# Fitting a minibinder to Cas2

The surface this binder covers on Cas2, a CRISPR-associated endoribonuclease from Gammaproteobacteria, combines an arginine-rich helix with a strand and loops bearing hydrophobic side chains. The binder is a helical protein of 86 residues. Every structure and effect on binding described here is computed rather than measured.

Target sequence: MSNHFIKYLVCYDICDVSRLRRVHRLIRDWGIPIQFSIFELELSACQLDHLMAELKGIINLDEDKVMFYRLSPQQERICLGCAVQTEDLLFV

Starting binder: NNLLAKRKFELAMRLFDIALDIGGEEGEEIKKQNPEAYKLLVKLVMNHGEFVENAKKLIEAFKKNGDTSKYVKDFMEVAEELIALQ

Modelled complex:
């Protein structure tokens, strides 16, 4: 139970460079980059609560957007163009 | 192929990190000394479309102003490698 982790896709659009730097620095320590402002995270319930609290302390709720999408454990990715497959190369 | 795409993505992420650090640590100085570069820096990190083209424009703005700071040198080194892979 305490080790139950859920996979999330996190997407954000931050309207200020200083806040963007802070959000990016925070999120990149927790997950794998898919694109500049899109990350795949694996979080326990406790880690999710902690991350949400930190994000609320950084973002401007009137201007900024942060979205979490819960993914299945077997989530398949289809990549076109200059996309990168994350399972082979991006390690924390 | 996948290896080339991976290298491009890694360089793009490194370049994005450097640009954000420049904006956070050197942003006020660049805004004063090289406003053209500052506008391009903001565009680069805030609007991800045409990322490589905007990086090229930012390099030219840094060169035009003769900027030799460590952050600019680090930016240009990574950007030139990414551009060479295009």
């Amino acid at each position: 139970m305490s080790n139950h982790f859920i996979k999330y896709l996190v997407c954000y659009d931050i309207c200020d460079v200083s806040r963007l730097r802070r959000v990016h620095r925070l999120i990149r320590d927790w997950g794998i980059p898919i694109q500049f402002s899109i990350f795949e995270l694996e979080l326990s319930a406790c880690q999710l609560d902690h991350l949400m609290a930190e994000l609320k302390g950084i973002i401007n709720l009137d201007e900024d957007k942060v979205m979490f999408y819960r993914l299945s454990p077997q989530q398949e990715r289809i990549c076109l163009g200059c996309a990168v497959q994350t399972e082979d190369l991006l390690f924390v | 192929n996948n290896l080339l795409a991976k290298r491009k993505f890694e360089l793009a992420m490194r370049l994005f990190d450097i640009a954000l650090d420049i904006g956070g640590e050197e942003g006020e100085e660049i805004k004063k000394q090289n406003p053209e570069a500052y506008k391009l820096l903001v565009k680069l990190v805030m609007n991800h479309g045409e990322f490589v083209e905007n990086a090229k424009k930012l390099i030219e703005a840094f060169k035009k102003n003769g900027d030799t700071s460590k952050y600019v040198k680090d930016f240009m080194e990574v950007a030139e490698e990414l551009i060479a892979l295009q």

Each mutant is made from, and compared with, the parent sequence, meaning the best design so far. Residues belong to the binder unless marked as the target's.

## Met46→Ala

Does Met46→Ala give the target a stronger partner? No, a weaker one is predicted. Met46, in helix 2, lies against target Cys15, Asp16 and Val17. Alanine makes no lasting contact, probably because it is too short to reach them.

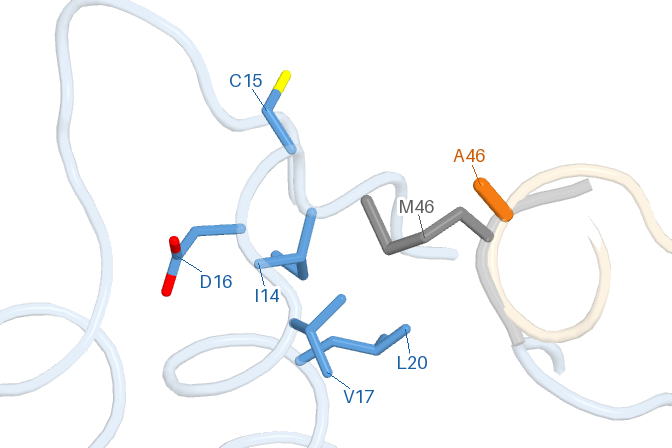
Met46→Ala near target Cys15, Asp16 and Val17, with the old side chain gray, the new one orange and target residues blue. Throughout, dashed lines are the polar contacts of just the one model drawn; the text goes by what most predictions agree on, which may be fewer bonds.

## Phe9→His, Asp21→Leu and Glu25→Asp

With Phe9→His, Asp21→Leu and Glu25→Asp in helix 1, does the binder hold on differently? Yes, its predicted hold weakens. Phe9 rests on target Pro33, Ile34 and Val84; histidine trades target Val84 for target Leu89 and hydrogen-bonds to the backbone of target Pro33. Asp25 keeps the salt bridge to target Arg21, but Leu21 forfeits those to target Arg21 and Arg25. Lost charge pairing may contribute, though no mutation is isolated.

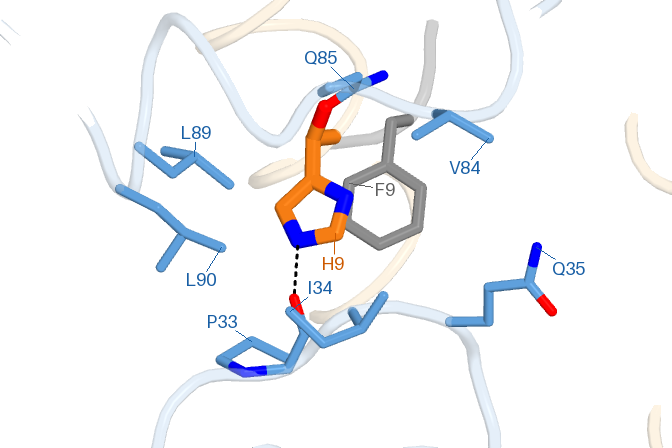
Phe9→His near target Pro33, Ile34, Val84 and Leu89.

## Lys6→Glu, Phe9→Arg and His48→Trp

True or false: Lys6→Glu, Phe9→Arg and His48→Trp boost affinity? False; predicted affinity drops sharply, and no reliable binding position emerges. In the parent sequence, Lys6 grazes target Val84 and loop residue His48 touches target Phe36. Putting a charge into Phe9's hydrophobic patch is one plausible cause.

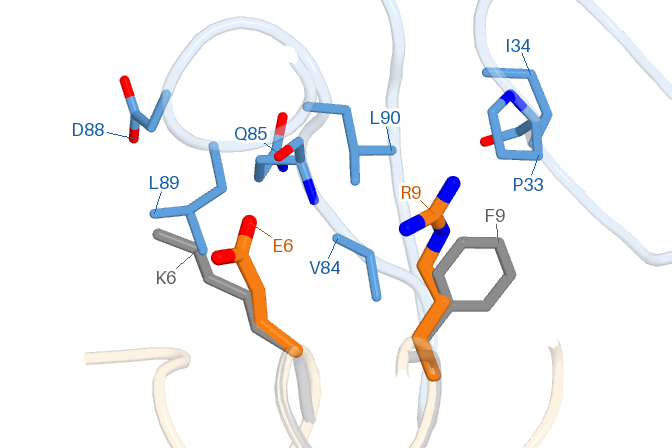
Phe9→Arg and Lys6→Glu, overlaid on the parent's pose, near target Pro33, Ile34 and Val84.

## Leu20→His and His48→Leu

How does a mutant with Leu20→His and His48→Leu compare with the parent sequence? Its predicted affinity falls far short. Binder Leu20, in helix 1, normally nestles against target Leu20, Arg21 and His24, where a polar ring may fit poorly. The mutant's placement is too uncertain to show which contacts suffer.

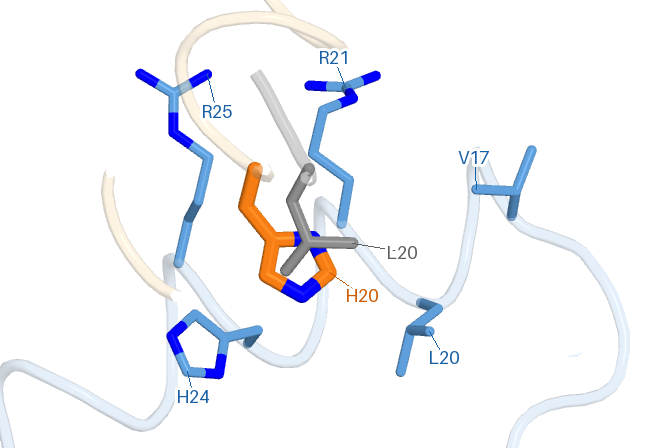
Leu20→His near target Leu20, Arg21 and His24.

## Ala5→Lys, Phe9→Ile and Asp21→Trp

Do Ala5→Lys, Phe9→Ile and Asp21→Trp make a stronger partner? No, a much weaker one is predicted, with no dependable pose. Ala5 only brushes target Cys82, Ala83 and Val84, so losing Phe9's ring and Asp21's salt bridges may matter more.

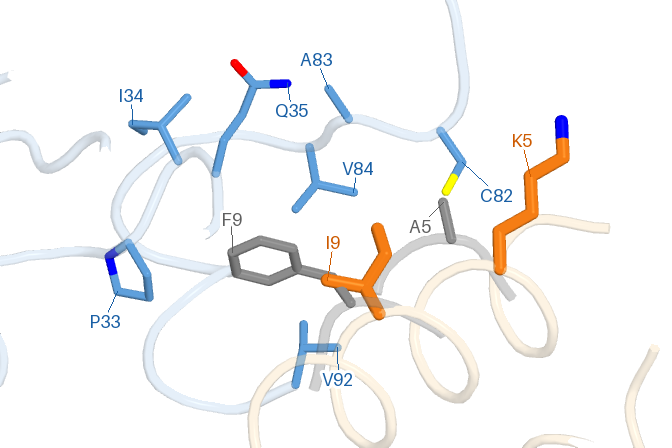
Phe9→Ile and Ala5→Lys near target Pro33, Ile34, Cys82 and Val84.

## Leu20→His

Does Leu20→His alone change the binder's hold? Yes, the modelled hold loosens. Histidine meets the same three target residues as leucine, but the binder shifts. Asp21 and Glu25 lose their salt bridges to target Arg21, and Val45 leaves target Val17, although Asp21 gains a bridge to target Arg28. Leucine apparently seats the binder better on this helix.

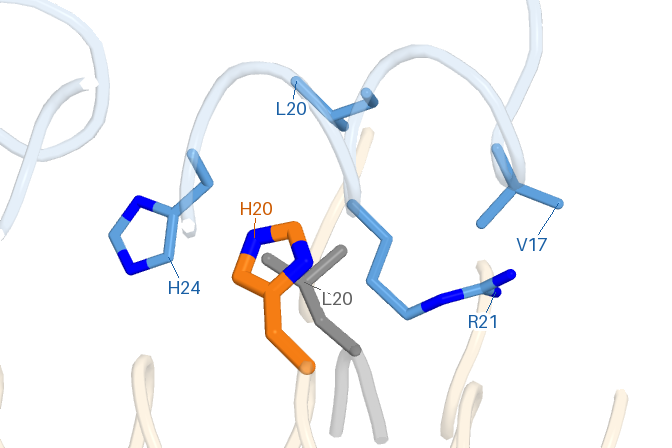
Leu20→His near target Val17, Leu20, Arg21 and His24.

## His48→Gly

True or false: His48→Gly raises affinity? False; predicted affinity stays about level, and the parent sequence is kept. Glycine gives up histidine's contact with target Phe36, suggesting that this loop contact contributes little.

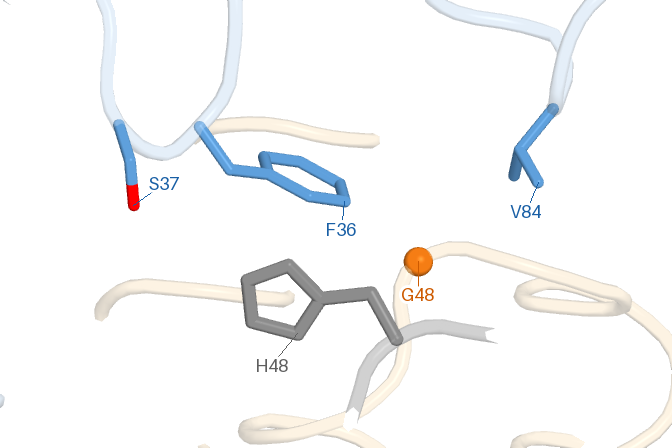
His48→Gly near target Phe36 and Ser37.

## Lys6→Ile, Gly24→Phe and Phe51→Asp

How does a mutant with Lys6→Ile, Gly24→Phe and Phe51→Asp measure up? It falls far below the parent sequence in predicted affinity and cannot be placed reliably. Lys6 and Gly24 scarcely reach the target, whereas Phe51, in helix 3, presses against target Phe36. A carboxylate would suit that ring poorly, though added bulk at position 24 could also hurt.

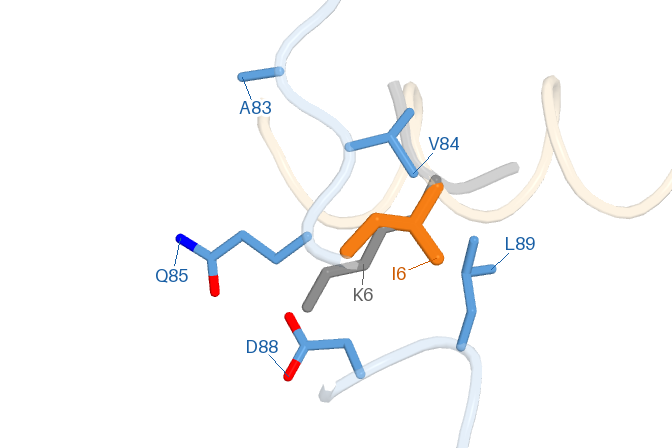
Lys6→Ile near target Val84, Gln85 and Asp88.

## Phe16→Tyr

Does Phe16→Tyr give Cas2 a stronger partner? Yes, a stronger one is predicted, and this mutant becomes the parent sequence. Both rings reach from helix 1 to target His24 and Phe36. Tyrosine preserves that aromatic packing and adds a hydroxyl, but the unchanged contacts do not explain the gain.

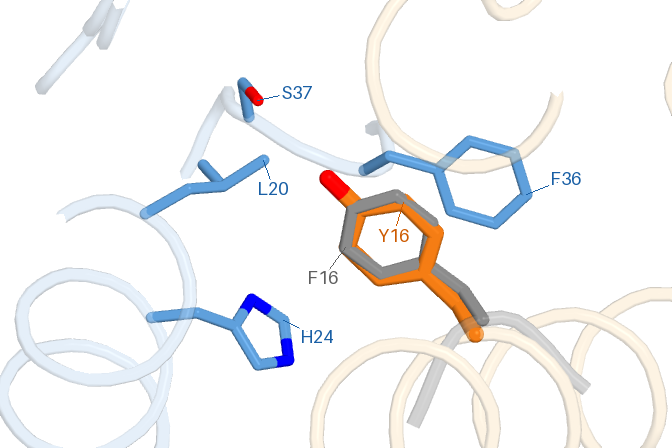
Phe16→Tyr near target His24 and Phe36.

## Phe9→Val, Met13→Ile and Tyr16→Lys

If we swap in Phe9→Val, Met13→Ile and Tyr16→Lys, does the grip change? Yes, it is predicted to weaken greatly, leaving the pose uncertain. Met13 ordinarily contacts target Pro33 and Phe36, between Phe9 and Tyr16 on one helical face. Replacing all three probably dismantles much of this packing surface.

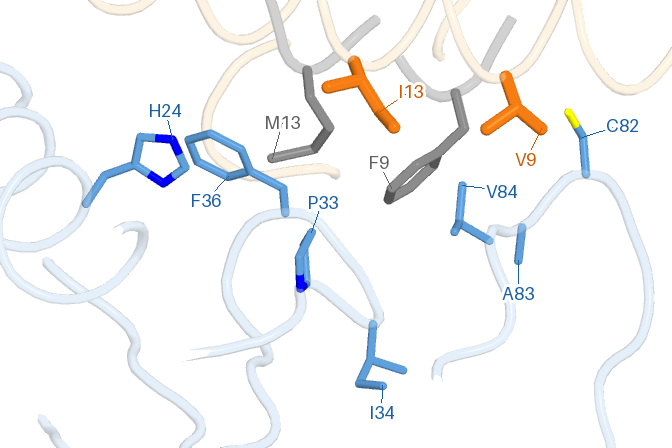
Phe9→Val and Met13→Ile near target Pro33, Ile34 and Phe36.

## Asp17→Ser and His48→Pro

True or false: Asp17→Ser with His48→Pro boosts affinity? True, predicted affinity rises, and both are carried forward. Serine, in helix 1, keeps the hydrogen bond to target His24 but loses the salt bridge to target Arg28. Asp21 switches from target Arg21 to that arginine, and Glu25 also leaves target Arg21. Proline still touches target Phe36 and might stiffen the loop, but neither mutation can be credited alone.

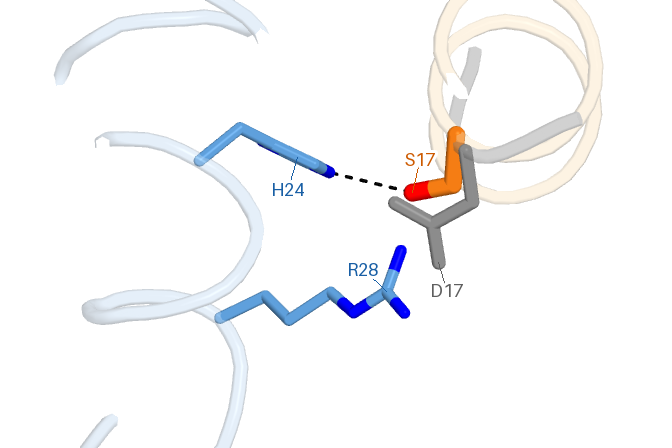
Asp17→Ser near target His24 and Arg28.

## Phe9→Glu and Tyr16→Leu

Where do Phe9→Glu and Tyr16→Leu leave affinity? Far below that of the parent sequence, by prediction, with no trustworthy pose. The parent's Phe9 covers target Pro33, Ile34, Gln35 and Val84, while Tyr16 covers target His24 and Phe36. A charged side chain and a smaller aliphatic one probably cannot replace these two broad rings.

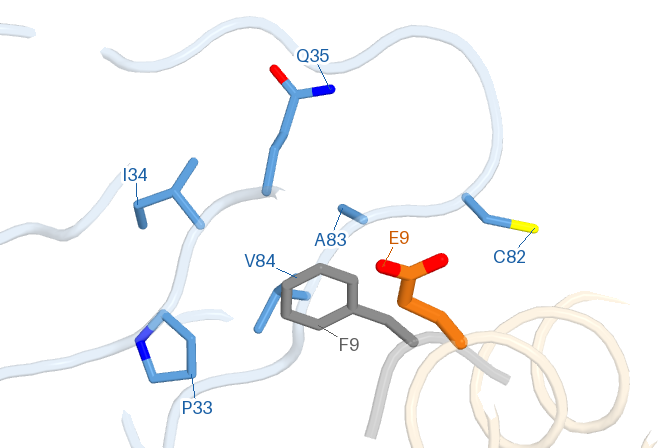
Phe9→Glu near target Pro33, Ile34, Gln35 and Val84.

## Phe9→Leu and Leu20→Gly

Do Phe9→Leu and Leu20→Gly yield a stronger partner? No, a far weaker one is expected, and its placement is unresolved. Position 9 stays hydrophobic but shrinks. Glycine removes the side chain that meets target Leu20, Arg21 and His24, and may also destabilize helix 1.

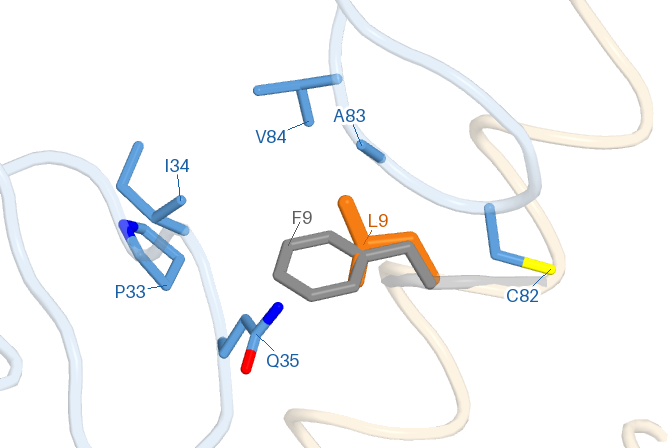
Phe9→Leu, overlaid on the parent's pose, near target Pro33, Ile34 and Val84.

## Phe51→Ser

Does the binder hold on differently with Phe51→Ser? Yes, its computed hold weakens. Serine loses phenylalanine's contact with target Phe36, and Met46 slips off target Asp16. As with aspartate earlier, a small polar group seems a poor substitute for ring-to-ring packing.

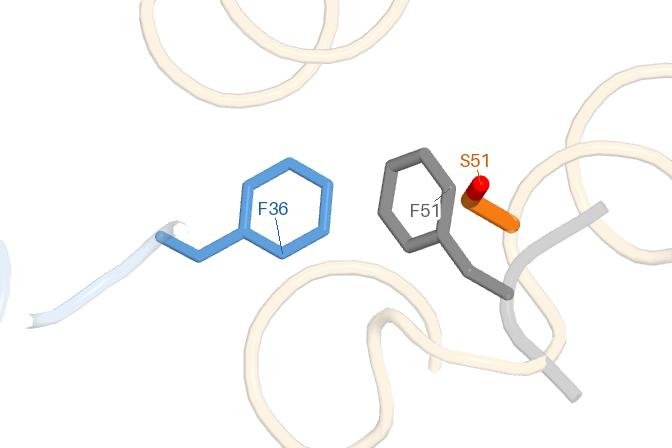
Phe51→Ser near target Phe36.

## Ser17→Glu, Gly49→Asp and Ser69→Thr

True or false: Ser17→Glu, Gly49→Asp and Ser69→Thr increase affinity? True, predicted affinity goes up, and all three join the parent sequence. Glu17 keeps the hydrogen bond to target His24, lies against that ring and restores the salt bridge to target Arg28. The binder shifts, with Asp21 leaving target Arg28 and, along with Glu25, rejoining target Arg21.

Loop positions 49 and 69 make no lasting target contact before or after. Glutamate's reach and charge thus offer a plausible explanation, although its effect is not isolated.

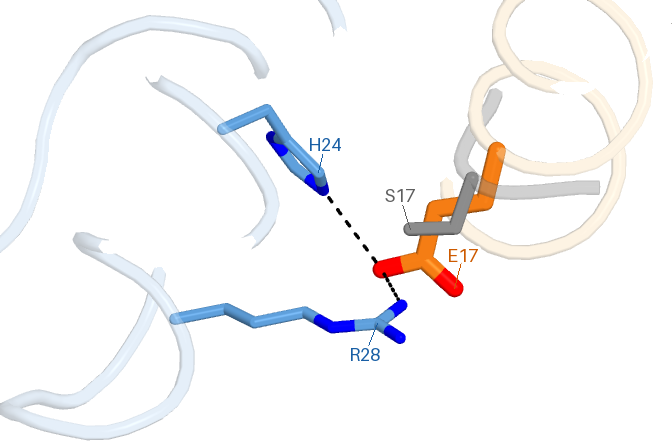
Ser17→Glu near target His24 and Arg28.

## Asn2→Leu

How does the Asn2→Leu mutant compare with the parent sequence? It matches closely in predicted affinity and is not kept. Asn2, at the start of helix 1, has no stable target contact, and leucine merely skims target Asp88, probably burying too little surface to matter.

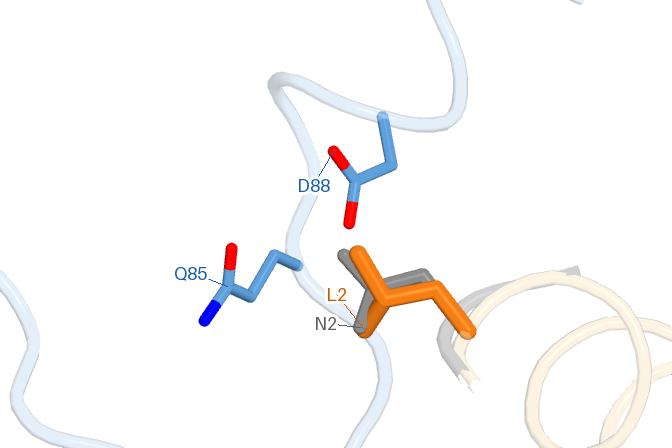
Asn2→Leu near target Gln85 and Asp88.

## Ala5→Ile

Does Ala5→Ile give the target a stronger partner? No, an equivalent one is predicted, so alanine stays. Isoleucine reaches target Cys82, whereas alanine now makes no consistent contact, but this peripheral packing appears to add little.

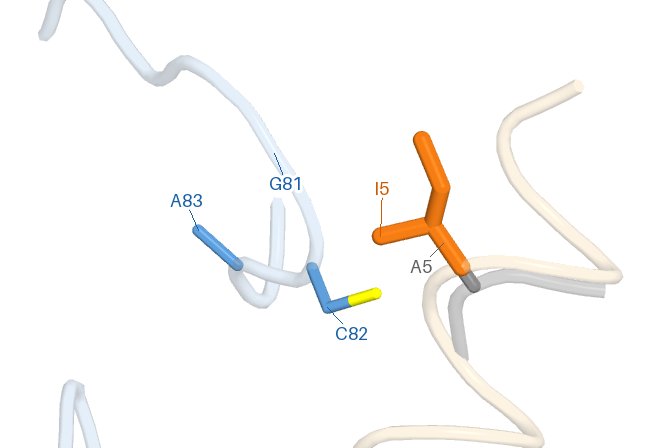
Ala5→Ile near target Gly81, Cys82 and Ala83.

## What Cas2 wants from a binder

The best design carries Phe16→Tyr, Asp17→Glu, His48→Pro, Gly49→Asp and Ser69→Thr. It is predicted to bind far better than the starting binder, with a confidently modelled interface.

Final binder: NNLLAKRKFELAMRLYEIALDIGGEEGEEIKKQNPEAYKLLVKLVMNPDEFVENAKKLIEAFKKNGDTTKYVKDFMEVAEELIALQ

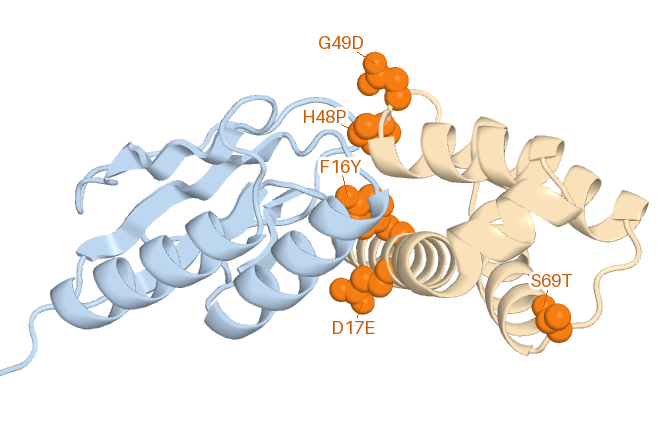
The final complex, with the target pale blue, the binder pale orange and side chains that differ from the start as orange spheres.

The predictions favor aromatic side chains at three positions: Phe9 over target Pro33, Ile34 and Val84; tyrosine in preference to phenylalanine at 16, against target His24 and Phe36; and Phe51, which joins Ala12 and Met13 around target Phe36. They also favor leucine at 20 against the target helix, and the long side chain of Met46, which meets target Val17 alongside Val42 and Val45. Acidic Glu17, Asp21 and Glu25 complement the target's arginines, with Glu17 also hydrogen-bonding to target His24.

Position 48 tolerates glycine or proline, and extra hydrophobic bulk at 2 or 5 brings no predicted gain. The predictions argue against alanine at 46, histidine at 20 and small polar residues at 51. Phe9 is also best retained, since every mutant lacking it fares worse, although each carries other mutations too.